# What does this bacterial immunity protein ask of a binder?

Phe203 is the residue to notice first: a large, greasy aromatic ring on the target's surface, with Tyr15, Tyr50 and Tyr168 nearby. Around these rings lie acidic residues, among them Glu13, Glu135, Glu137 and Asp167. The target is the Immunity MXAN-0049 protein domain-containing protein, from bacteria.

Target sequence: MSKYNDQYYIVFENYDENTLYLKPQKHSAMRDYEYTKLSGGEPMFFENCYRDEDLSRGMARPIKQAHMSNAYPVISDSLKQSLGSIENEYFQIYPGVIVDDKDKYHDDYWVFNIFEEMDVLNLEKCRIDDFEPDEEEHSISEYYLDIDKMSAIPEKERLVFMPKYTDYPHVMVHEKVVKAFKKHNVDTLNFVKVSDWVMGLQFVES

The binder is a 72-residue miniprotein built mainly from two helices. Helix 1 runs past the tyrosines, and both helices reach Phe203. Several arginines on helix 2 face the acidic residues.

Starting binder sequence: MDRRDYLDALDEAARDLRRALRRDGNGDDDDEEDVEEMLELHRIGRRMVRRGVPEEDIEEVLEEMIEIVRRR

Structure prediction before any mutation:
């Protein structure tokens, strides 16, 4: 087992009836976020993924310290400051605005924009479903973080990444990042050690 | 719809299955089959979007994902 599989966590949304899930508003979505490093002055704008359903049911979901937009965290300014300098060559923390269901703007938020994937897997030691040698991306059910690749990257440069070569990537974060989220009482996101992860776990009922 | 809109729609459909399972799932074989089918379609759909596959094909995958949730 890779020692890094115990040091890193997969980040995904925590499901309950009251959790706010975000999506980018259309004009922000058109900026090709996730594939391009963003620049310029305008922040990304996010809104409640279930806005119409919630309004019709008279429901409100509270805005908290962190929320998922697709695979990426959107975090409060307080949490961003607690994280310190965690950006790297593949990942930026970019200004965000949450537009709530009453059209109020919450402009003290930031989005994780991972625009390059990091080559950190040992594919031979991953569990891969239906391996196809000609494919660049694989259906990986269990990850193995390569010891030599990981040790070659300074820790401060691999605090947050998305692994290359999987067809269904998640954001992976160092345990130091998880501690900062937990200190801010983030209950809208789940963190599962890479060593405990199997693809499909996000659907499990107890 | 542009690339981001499709990614959001695919993620929403997968999330809708999770919501349905929390309301009325019991962990039986039918639930496990729905999860496996949803996971496969989600992977396929995201790959299609990333590779610029025609919108019509992406929409077919999305419709299959929505049907999994609707037929429950």
């Amino acid at each position: 087992m890779s020692k890094y599989n115990d040091q890193y966590y997969i980040v995904f949304e925590n499901y309950d009836e009251n959790t706010l899930y975000l999506k980018p508003q259309k004009h922000s979505a058109m900026r090709d976020y996730e594939y391009t490093k963003l620049s310029g002055g305008e922040p990304m704008f996010f809104e409640n993924c279930y806005r119409d359903e919630d309004l019709s049911r008279g429901m409100a979901r509270p805005i908290k310290q962190a929320h998922m937009s697709n695979a990426y965290p959107v975090i409060s300014d307080s949490l961003k400051q607690s994280l310190g300098s965690i950006e790297n060559e593949y990942f930026q923390i970019y200004p965000g605005v949450i537009v709530d269901d009453k059209d109020k703007y919450h402009d003290d938020y930031w989005v994780f924009n991972i625009f390059e994937e990091m080559d950190v897997l040992n594919l031979e030691k991953c569990r891969i479903d239906d391996f196809e040698p000609d494919e660049e991306e694989h259906s990986i059910s269990e990850y193995y973080l390569d010891i030599d690749k990981m040790s070659a990257i300074p820790e401060k440069e691999r605090l947050v990444f998305m692994p290359k070569y999987t067809d269904y990537p998640h954001v992976m974060v160092h345990e130091k990042v998880v501690k900062a989220f937990k200190k801010h009482n983030v209950d809208t996101l789940n963190f599962v050690k890479v060593s405990d992860w199997v693809m499909g776990l996000q659907f499990v009922e107890s | 719809m542009d690339r981001r809109d499709y990614l959001d729609a695919l993620d929403e459909a997968a999330r809708d299955l999770r919501r349905a399972l929390r309301r009325d799932g019991n962990g039986d074989d039918d639930d496990e089959e729905d999860v496996e089918e949803m996971l496969e379609l989600h992977r396929i759909g995201r790959r299609m979007v990333r590779r610029g596959v025609p919108e019509e094909d992406i929409e077919e995958v999305l419709e299959e994902m929505i049907e999994i949730v609707r037929r429950r």

Structures and binding effects alike are computed here, not measured, so each answer is a prediction. Each mutant is compared with the parent sequence, meaning the best design so far.

## 1. Arg3 to Leu with Arg46 to Val

In the parent sequence, Arg3 on helix 1 packs against the target's Tyr35, while Arg46 on helix 2 makes only slight contact with the target's Glu34. Imagine a mutant that differs by these two substitutions alone. How does its affinity compare?

Prediction: much lower affinity than the parent sequence, which is kept. The model gives no reliable placement for the mutant, so its new contacts are unknown. Losing two positive charges near an acidic surface may contribute, but the pair cannot be separated.

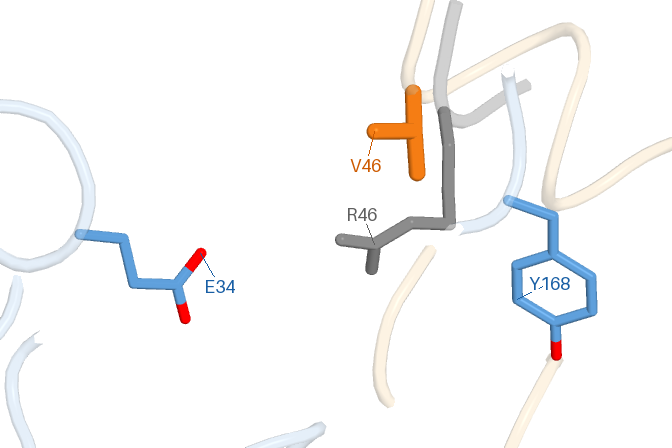
Arg46 to Val, with the old side chain gray, the new one orange and the target's Glu34 and Tyr168 blue; the mutant is laid onto the earlier design's pose. Throughout, dashed lines are the polar contacts of just the one model drawn; the text goes by what most predictions agree on, which may be fewer bonds.

## 2. Arg51 to Pro

Arg51, on helix 2, forms a salt bridge with the target's Glu135. Choose one label for this substitution: beneficial, detrimental or neutral.

Prediction: detrimental, so the parent sequence stays. No trustworthy pose emerges for the mutant. Proline carries no charge to pair with Glu135 and fits poorly within a helix, which probably explains the loss.

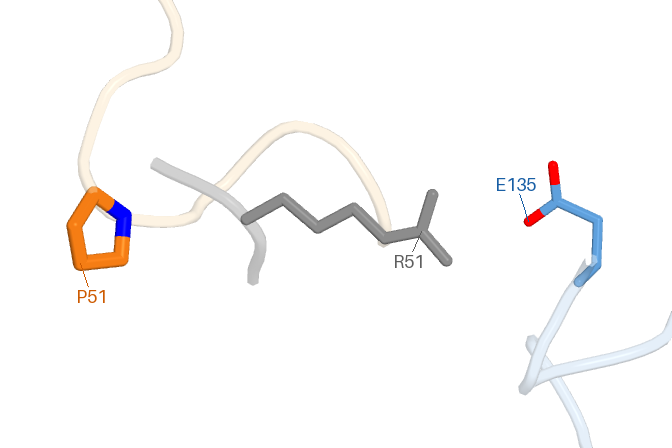
Arg51 to Pro beside the target's Glu135, with the mutant laid onto the earlier design's pose.

## 3. Arg22 to Pro with Arg50 to Glu

Arg22, near the end of helix 1, packs against the target's Tyr15 and its side chain hydrogen-bonds to that residue's backbone. Arg50, on helix 2, forms a salt bridge with the target's Glu137. What happens to binding if both are substituted?

Prediction: it gets much weaker, and the parent sequence is retained. The mutant's contacts cannot be read with confidence. Glutamate at position 50 would put like charges near each other at Glu137, a plausible source of trouble, though proline at 22 may matter as much.

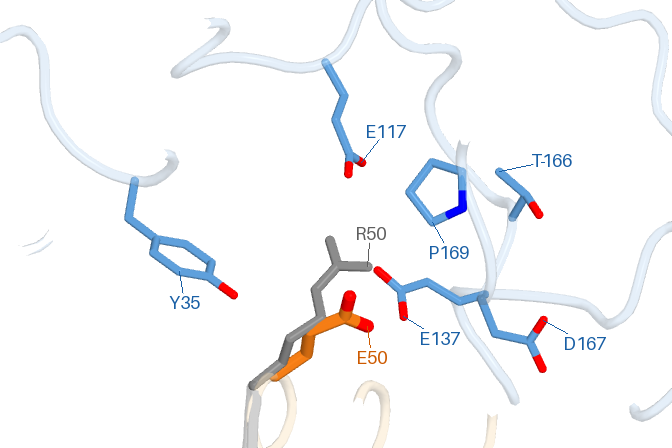
Arg50 to Glu, with the target's Tyr35, Glu117, Glu137, Thr166, Asp167 and Pro169, the mutant laid onto the earlier design's pose.

## 4. His42 to Gln

His42, on helix 2, packs against the target's Tyr168 and hydrogen-bonds to it. Predict the outcome of this substitution on complex formation.

Prediction: complex formation is left roughly unaffected, and the parent sequence carries on. Gln42 keeps both the packing and the hydrogen bond to Tyr168, while the binder's Arg15 gains a salt bridge with the target's Glu13. Glutamine is also polar and able to hydrogen-bond, which likely makes it a fair stand-in.

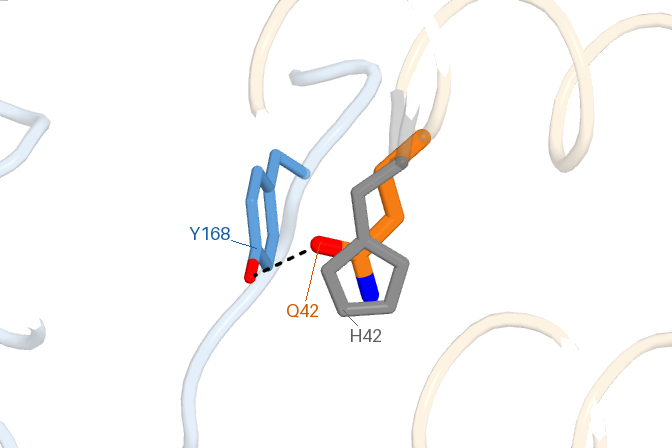
His42 to Gln beside the target's Tyr168.

## 5. Leu17 to Ile with Arg23 to Lys

Leu17, on helix 1, packs against the target's Phe203. Arg23, at the far end of that helix, makes only marginal contact with the target's Glu17. How does the affinity of a mutant with both substitutions compare?

Prediction: lower affinity than the parent sequence, which remains in place. The modelled pose is too uncertain to show what replaces the old contacts. Both substitutions preserve the general character of the side chain, so simple chemistry does not explain the drop.

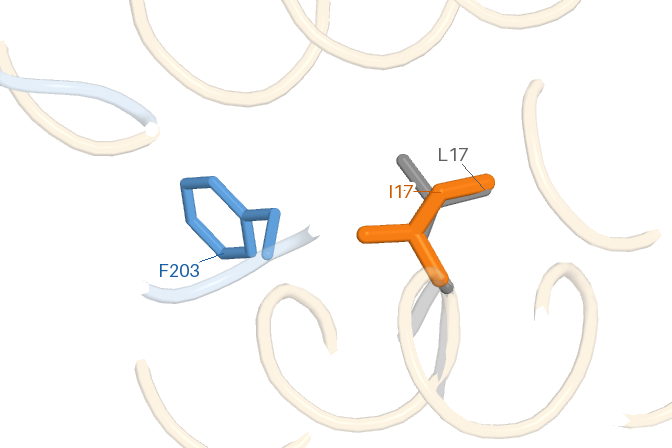
Leu17 to Ile beside the target's Phe203.

## 6. Leu17 to Val

Here Leu17, which packs against the target's Phe203, changes alone. Is the substitution beneficial, detrimental or neutral?

Prediction: neutral, so the parent sequence is not replaced. Val17 has no lasting contact with the target, and the binder shifts. Arg3 gains a salt bridge with the target's Glu137, Asp8 packs against Asn70, and Asp11 hydrogen-bonds to Tyr168. In exchange, Arg4 leaves Ala29, Glu12 leaves Cys49, and Asp16 loses its hydrogen bond to Tyr50. The new contacts may offset the lost ones.

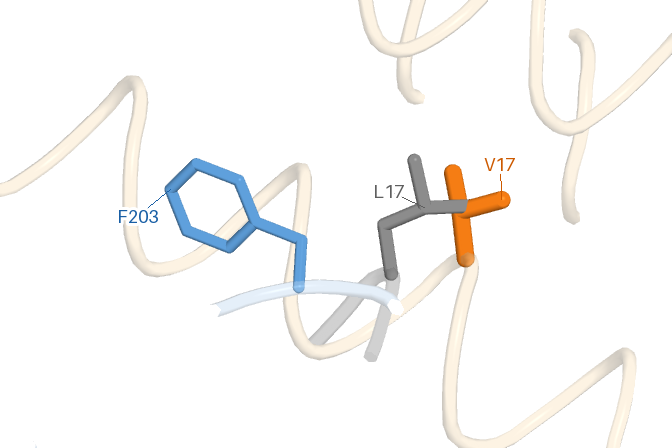
Leu17 to Val beside the target's Phe203.

## 7. Arg47 to Lys

Arg47, on helix 2, forms a salt bridge with the target's Asp167. What happens to binding if lysine takes its place?

Prediction: nothing much; it is roughly unchanged, and the parent sequence stands. Lys47 pairs with the target's Glu132 instead. Asp11 now packs against and hydrogen-bonds to Tyr168, and Arg4 exchanges its packing on Ala29 for a hydrogen bond to that residue's backbone. Glu12 loses Cys49 and Leu17 loses Phe203. Keeping a positive charge among acidic residues probably makes this swap tolerable.

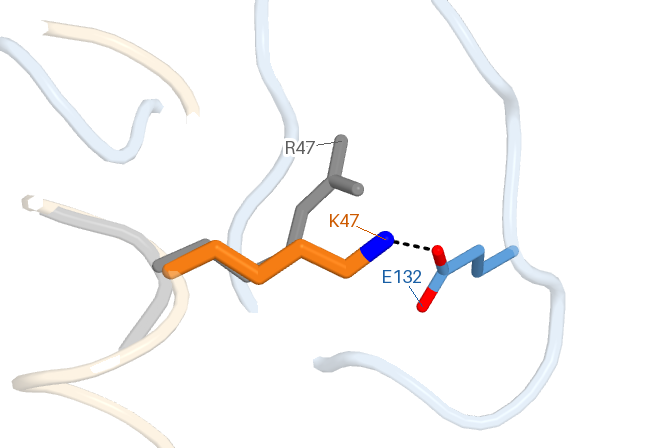
Arg47 to Lys and the target's Glu132, with the old binder laid onto the new pose.

## 8. Ala14 to Lys with Arg19 to Glu

Ala14, on helix 1, only grazes the target's Phe203. Arg19, on the same helix, packs against the target's Tyr15 and Tyr50 and forms a salt bridge with Glu53, but lies close to the like-charged Arg57 and Arg61. Predict the effect of both substitutions on complex formation.

Prediction: complex formation is disfavoured, and the parent sequence holds. The mutant has no dependable pose. One possible cause is charged Lys14 beside greasy Phe203, but the effect of Glu19 cannot be told apart from it.

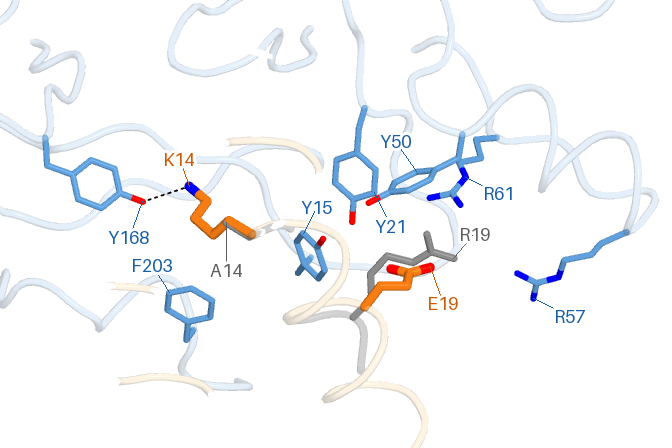
Arg19 to Glu and Ala14 to Lys, with the target's Tyr15, Tyr21, Tyr50, Arg57, Arg61, Tyr168 and Phe203.

## 9. Asp11 to Arg with Arg22 to His

Asp11, on helix 1, packs against the target's Asn70. Arg22 packs against the target's Tyr15 and its side chain hydrogen-bonds to the backbone there. Imagine a mutant with both substitutions. How does its affinity compare?

Prediction: much lower affinity than the parent sequence, which is kept. The model is too unsure of the complex to list new contacts. Histidine is shorter than arginine and may not hold the same contacts, but the charge reversal at position 11 could be equally to blame.

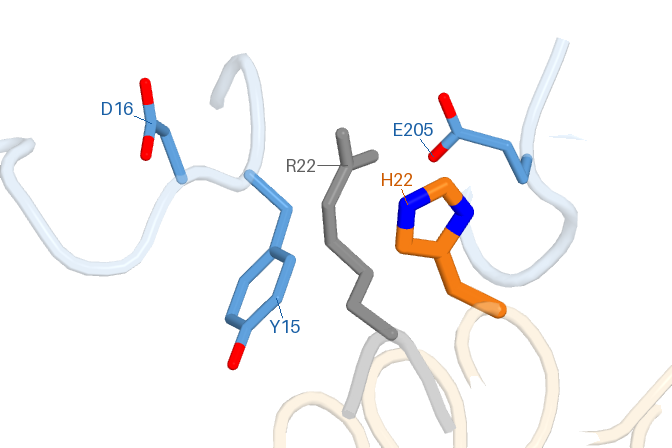
Arg22 to His, with the target's Tyr15, Asp16 and Glu205.

## 10. Arg3 to Val

Arg3, near the start of helix 1, packs against the target's Tyr35. It now changes alone. Which label fits: beneficial, detrimental or neutral?

Prediction: detrimental, and the parent sequence remains. No firm pose is available. Valine is much smaller than arginine and uncharged, so it probably cannot cover Tyr35 as well.

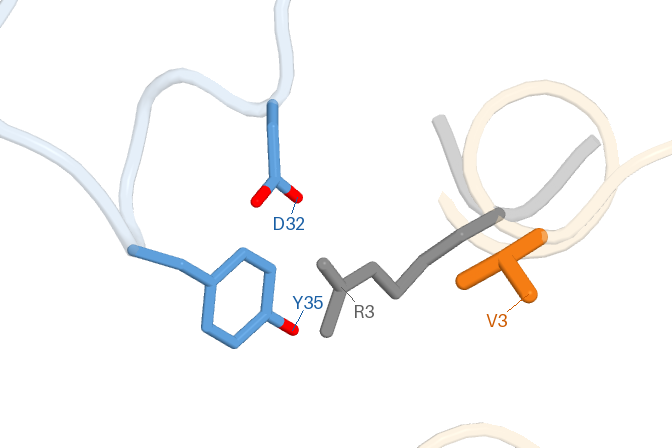
Arg3 to Val, with the target's Asp32 and Tyr35.

## 11. Arg19 to Val with Gly27 to Phe

Arg19 packs against the target's Tyr15 and Tyr50 and pairs with Glu53, with the like charges of Arg57 and Arg61 close by. Gly27, in the loop between the helices, has no steady contact with the target. What happens to binding if both are substituted?

Prediction: it improves, and this mutant becomes the parent sequence. Val19 packs against Tyr15, Tyr21 and Tyr50, while Phe27 packs against the target's Val204. Arg15 gains a salt bridge with Glu13 and a side-chain hydrogen bond to the backbone of Leu22, and Arg46 packs against Pro169. Extra greasy contact is the likely benefit, though the share owed to each substitution is unknown.

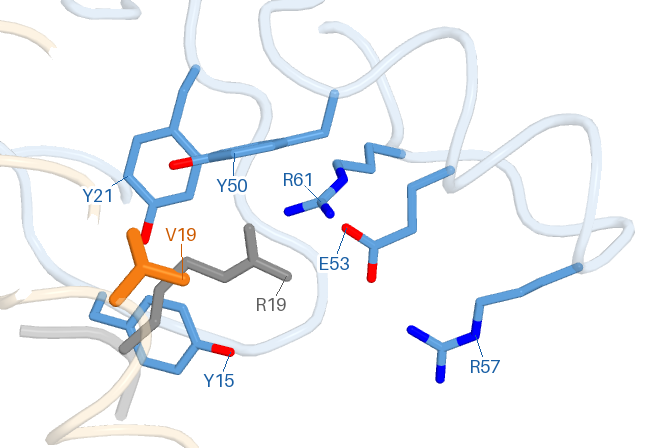
Arg19 to Val, with the target's Tyr15, Tyr21, Tyr50, Glu53, Arg57 and Arg61.

## 12. Arg3 to Tyr with Arg23 to Met

In the new parent sequence, Arg3 still packs against the target's Tyr35. Arg23 now forms a salt bridge with the target's Glu53, close to the like-charged Arg57 and Arg61. Predict how the two substitutions affect complex formation.

Prediction: complex formation is roughly unaffected, so the parent sequence does not change. Tyr3 finds no lasting contact, while Met23 packs against the target's Glu17. Arg22 gains packing on Glu205, but Arg4 loses its packing and salt bridge with Glu34, and Arg15 loses its bond to the Leu22 backbone. Relief from the like charges near position 23 may balance part of the loss.

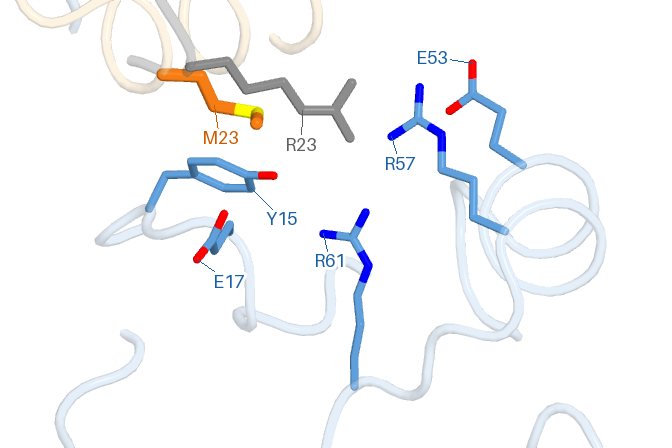
Arg23 to Met, with the target's Tyr15, Glu17, Glu53, Arg57 and Arg61.

## 13. Arg18 to Ala

Arg18, on helix 1, forms a salt bridge with the target's Glu13 and packs against Gln202 and Phe203. How does the affinity of a mutant with alanine here compare?

Prediction: much higher affinity than the parent sequence, and the mutant takes over that role. Ala18 packs against Tyr15 and Phe203. Arg4 and Asp11 each gain a hydrogen bond to Asn70, and Glu12 packs against Tyr50. Arg4 loses its packing on Glu34, Leu7 loses Tyr35, and Arg15 loses its bond to the Leu22 backbone. A small, nonpolar side chain probably suits the two aromatic rings better than a bulky charged one.

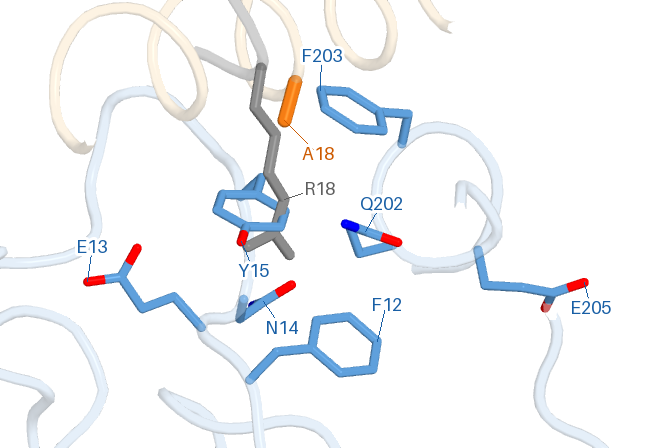
Arg18 to Ala, with the target's Phe12, Glu13, Asn14, Tyr15, Gln202, Phe203 and Glu205.

## 14. Arg15 to Asp

Arg15, on helix 1, packs against the target's Glu13, Tyr15, Tyr21 and Tyr50, forms a salt bridge with Glu13 and hydrogen-bonds to Tyr50. Beneficial, detrimental or neutral?

Prediction: strongly detrimental, so the parent sequence is kept. The binder shifts, and Asp15 hydrogen-bonds to the target's Tyr168 through both its backbone and its side chain. Arg4 gains a salt bridge with Asp32 and packing on Tyr35, but loses Ala29 and Asn70. Asp5 loses its salt bridge with Lys26, and Asp8 ends up near the like-charged Glu34. The reversed charge at position 15 can no longer pair with Glu13, a likely reason for the loss.

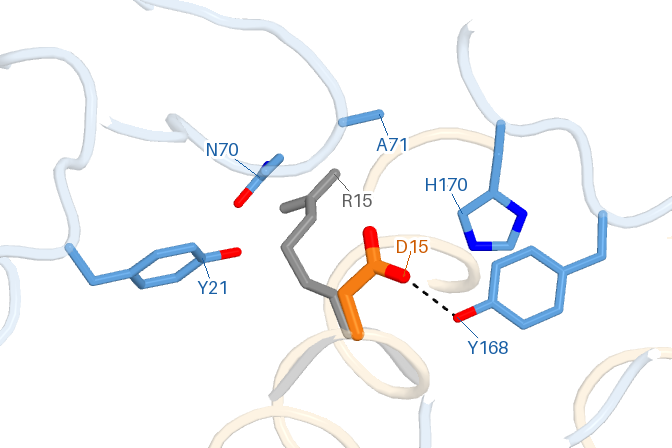
Arg15 to Asp, with the target's Tyr21, Asn70, Ala71, Tyr168 and His170, the old binder laid onto the new pose.

## 15. Ala14 to Tyr with Val35 to Ser

Ala14 lightly touches the target's Tyr168 and Phe203 from helix 1. Val35, on helix 2, packs against Phe203. What happens to binding if both are substituted?

Prediction: it gets much weaker, and the parent sequence stays. The mutant's pose is not reliable enough to interpret. Polar Ser35 is probably a poorer partner for Phe203 than valine, though bulky Tyr14 may also be responsible.

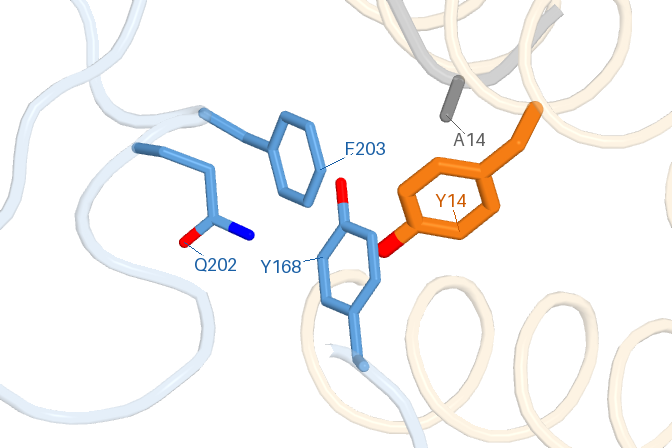
Ala14 to Tyr, with the target's Tyr168, Gln202 and Phe203.

## Which design comes out best?

The best design is the mutant from question 13. It carries Ala18, Val19 and Phe27, and is predicted to bind far better than the starting binder.

Final binder sequence: MDRRDYLDALDEAARDLAVALRRDGNFDDDDEEDVEEMLELHRIGRRMVRRGVPEEDIEEVLEEMIEIVRRR

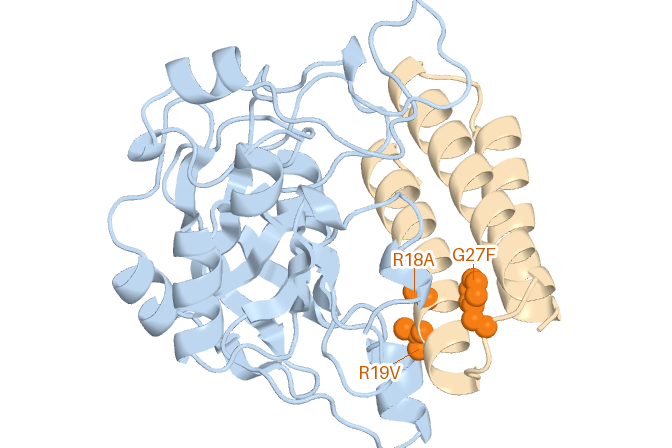
The whole final complex, with the target pale blue, the binder pale orange and the side chains that differ from the start shown as orange spheres.

## What does this target want from a binder?

The predictions favor a greasy patch against the target's Phe203, supplied by Leu17, Ala18, Leu21, Val35, Met38 and Leu39. Position 18 gives the clearest lesson: small alanine is preferred to arginine. Position 17 accepts valine. Val19 and Phe27 appear to extend the greasy surface towards Tyr15 and Val204, but they are tested only together.

Positive charge belongs opposite the acidic residues. Arg15 serves Glu13 and Tyr50, and reversing its charge is costly. On helix 2, Arg43 and Arg47 face Asp167, Arg50 faces Glu137, and Arg51 faces Glu135; lysine is tolerated at 47. Position 42 needs a polar side chain that can hydrogen-bond to Tyr168, and histidine or glutamine will do. Near the start of helix 1, Asp2 and Asp5 pair with Lys26.

What should be avoided? Proline at 51 and valine at 3 both look harmful. Tyrosine at 3 is tolerated alongside Met23. Changes at 14 and 22 appear only in weaker mutants, but always with a second substitution, so caution there is sensible rather than proven.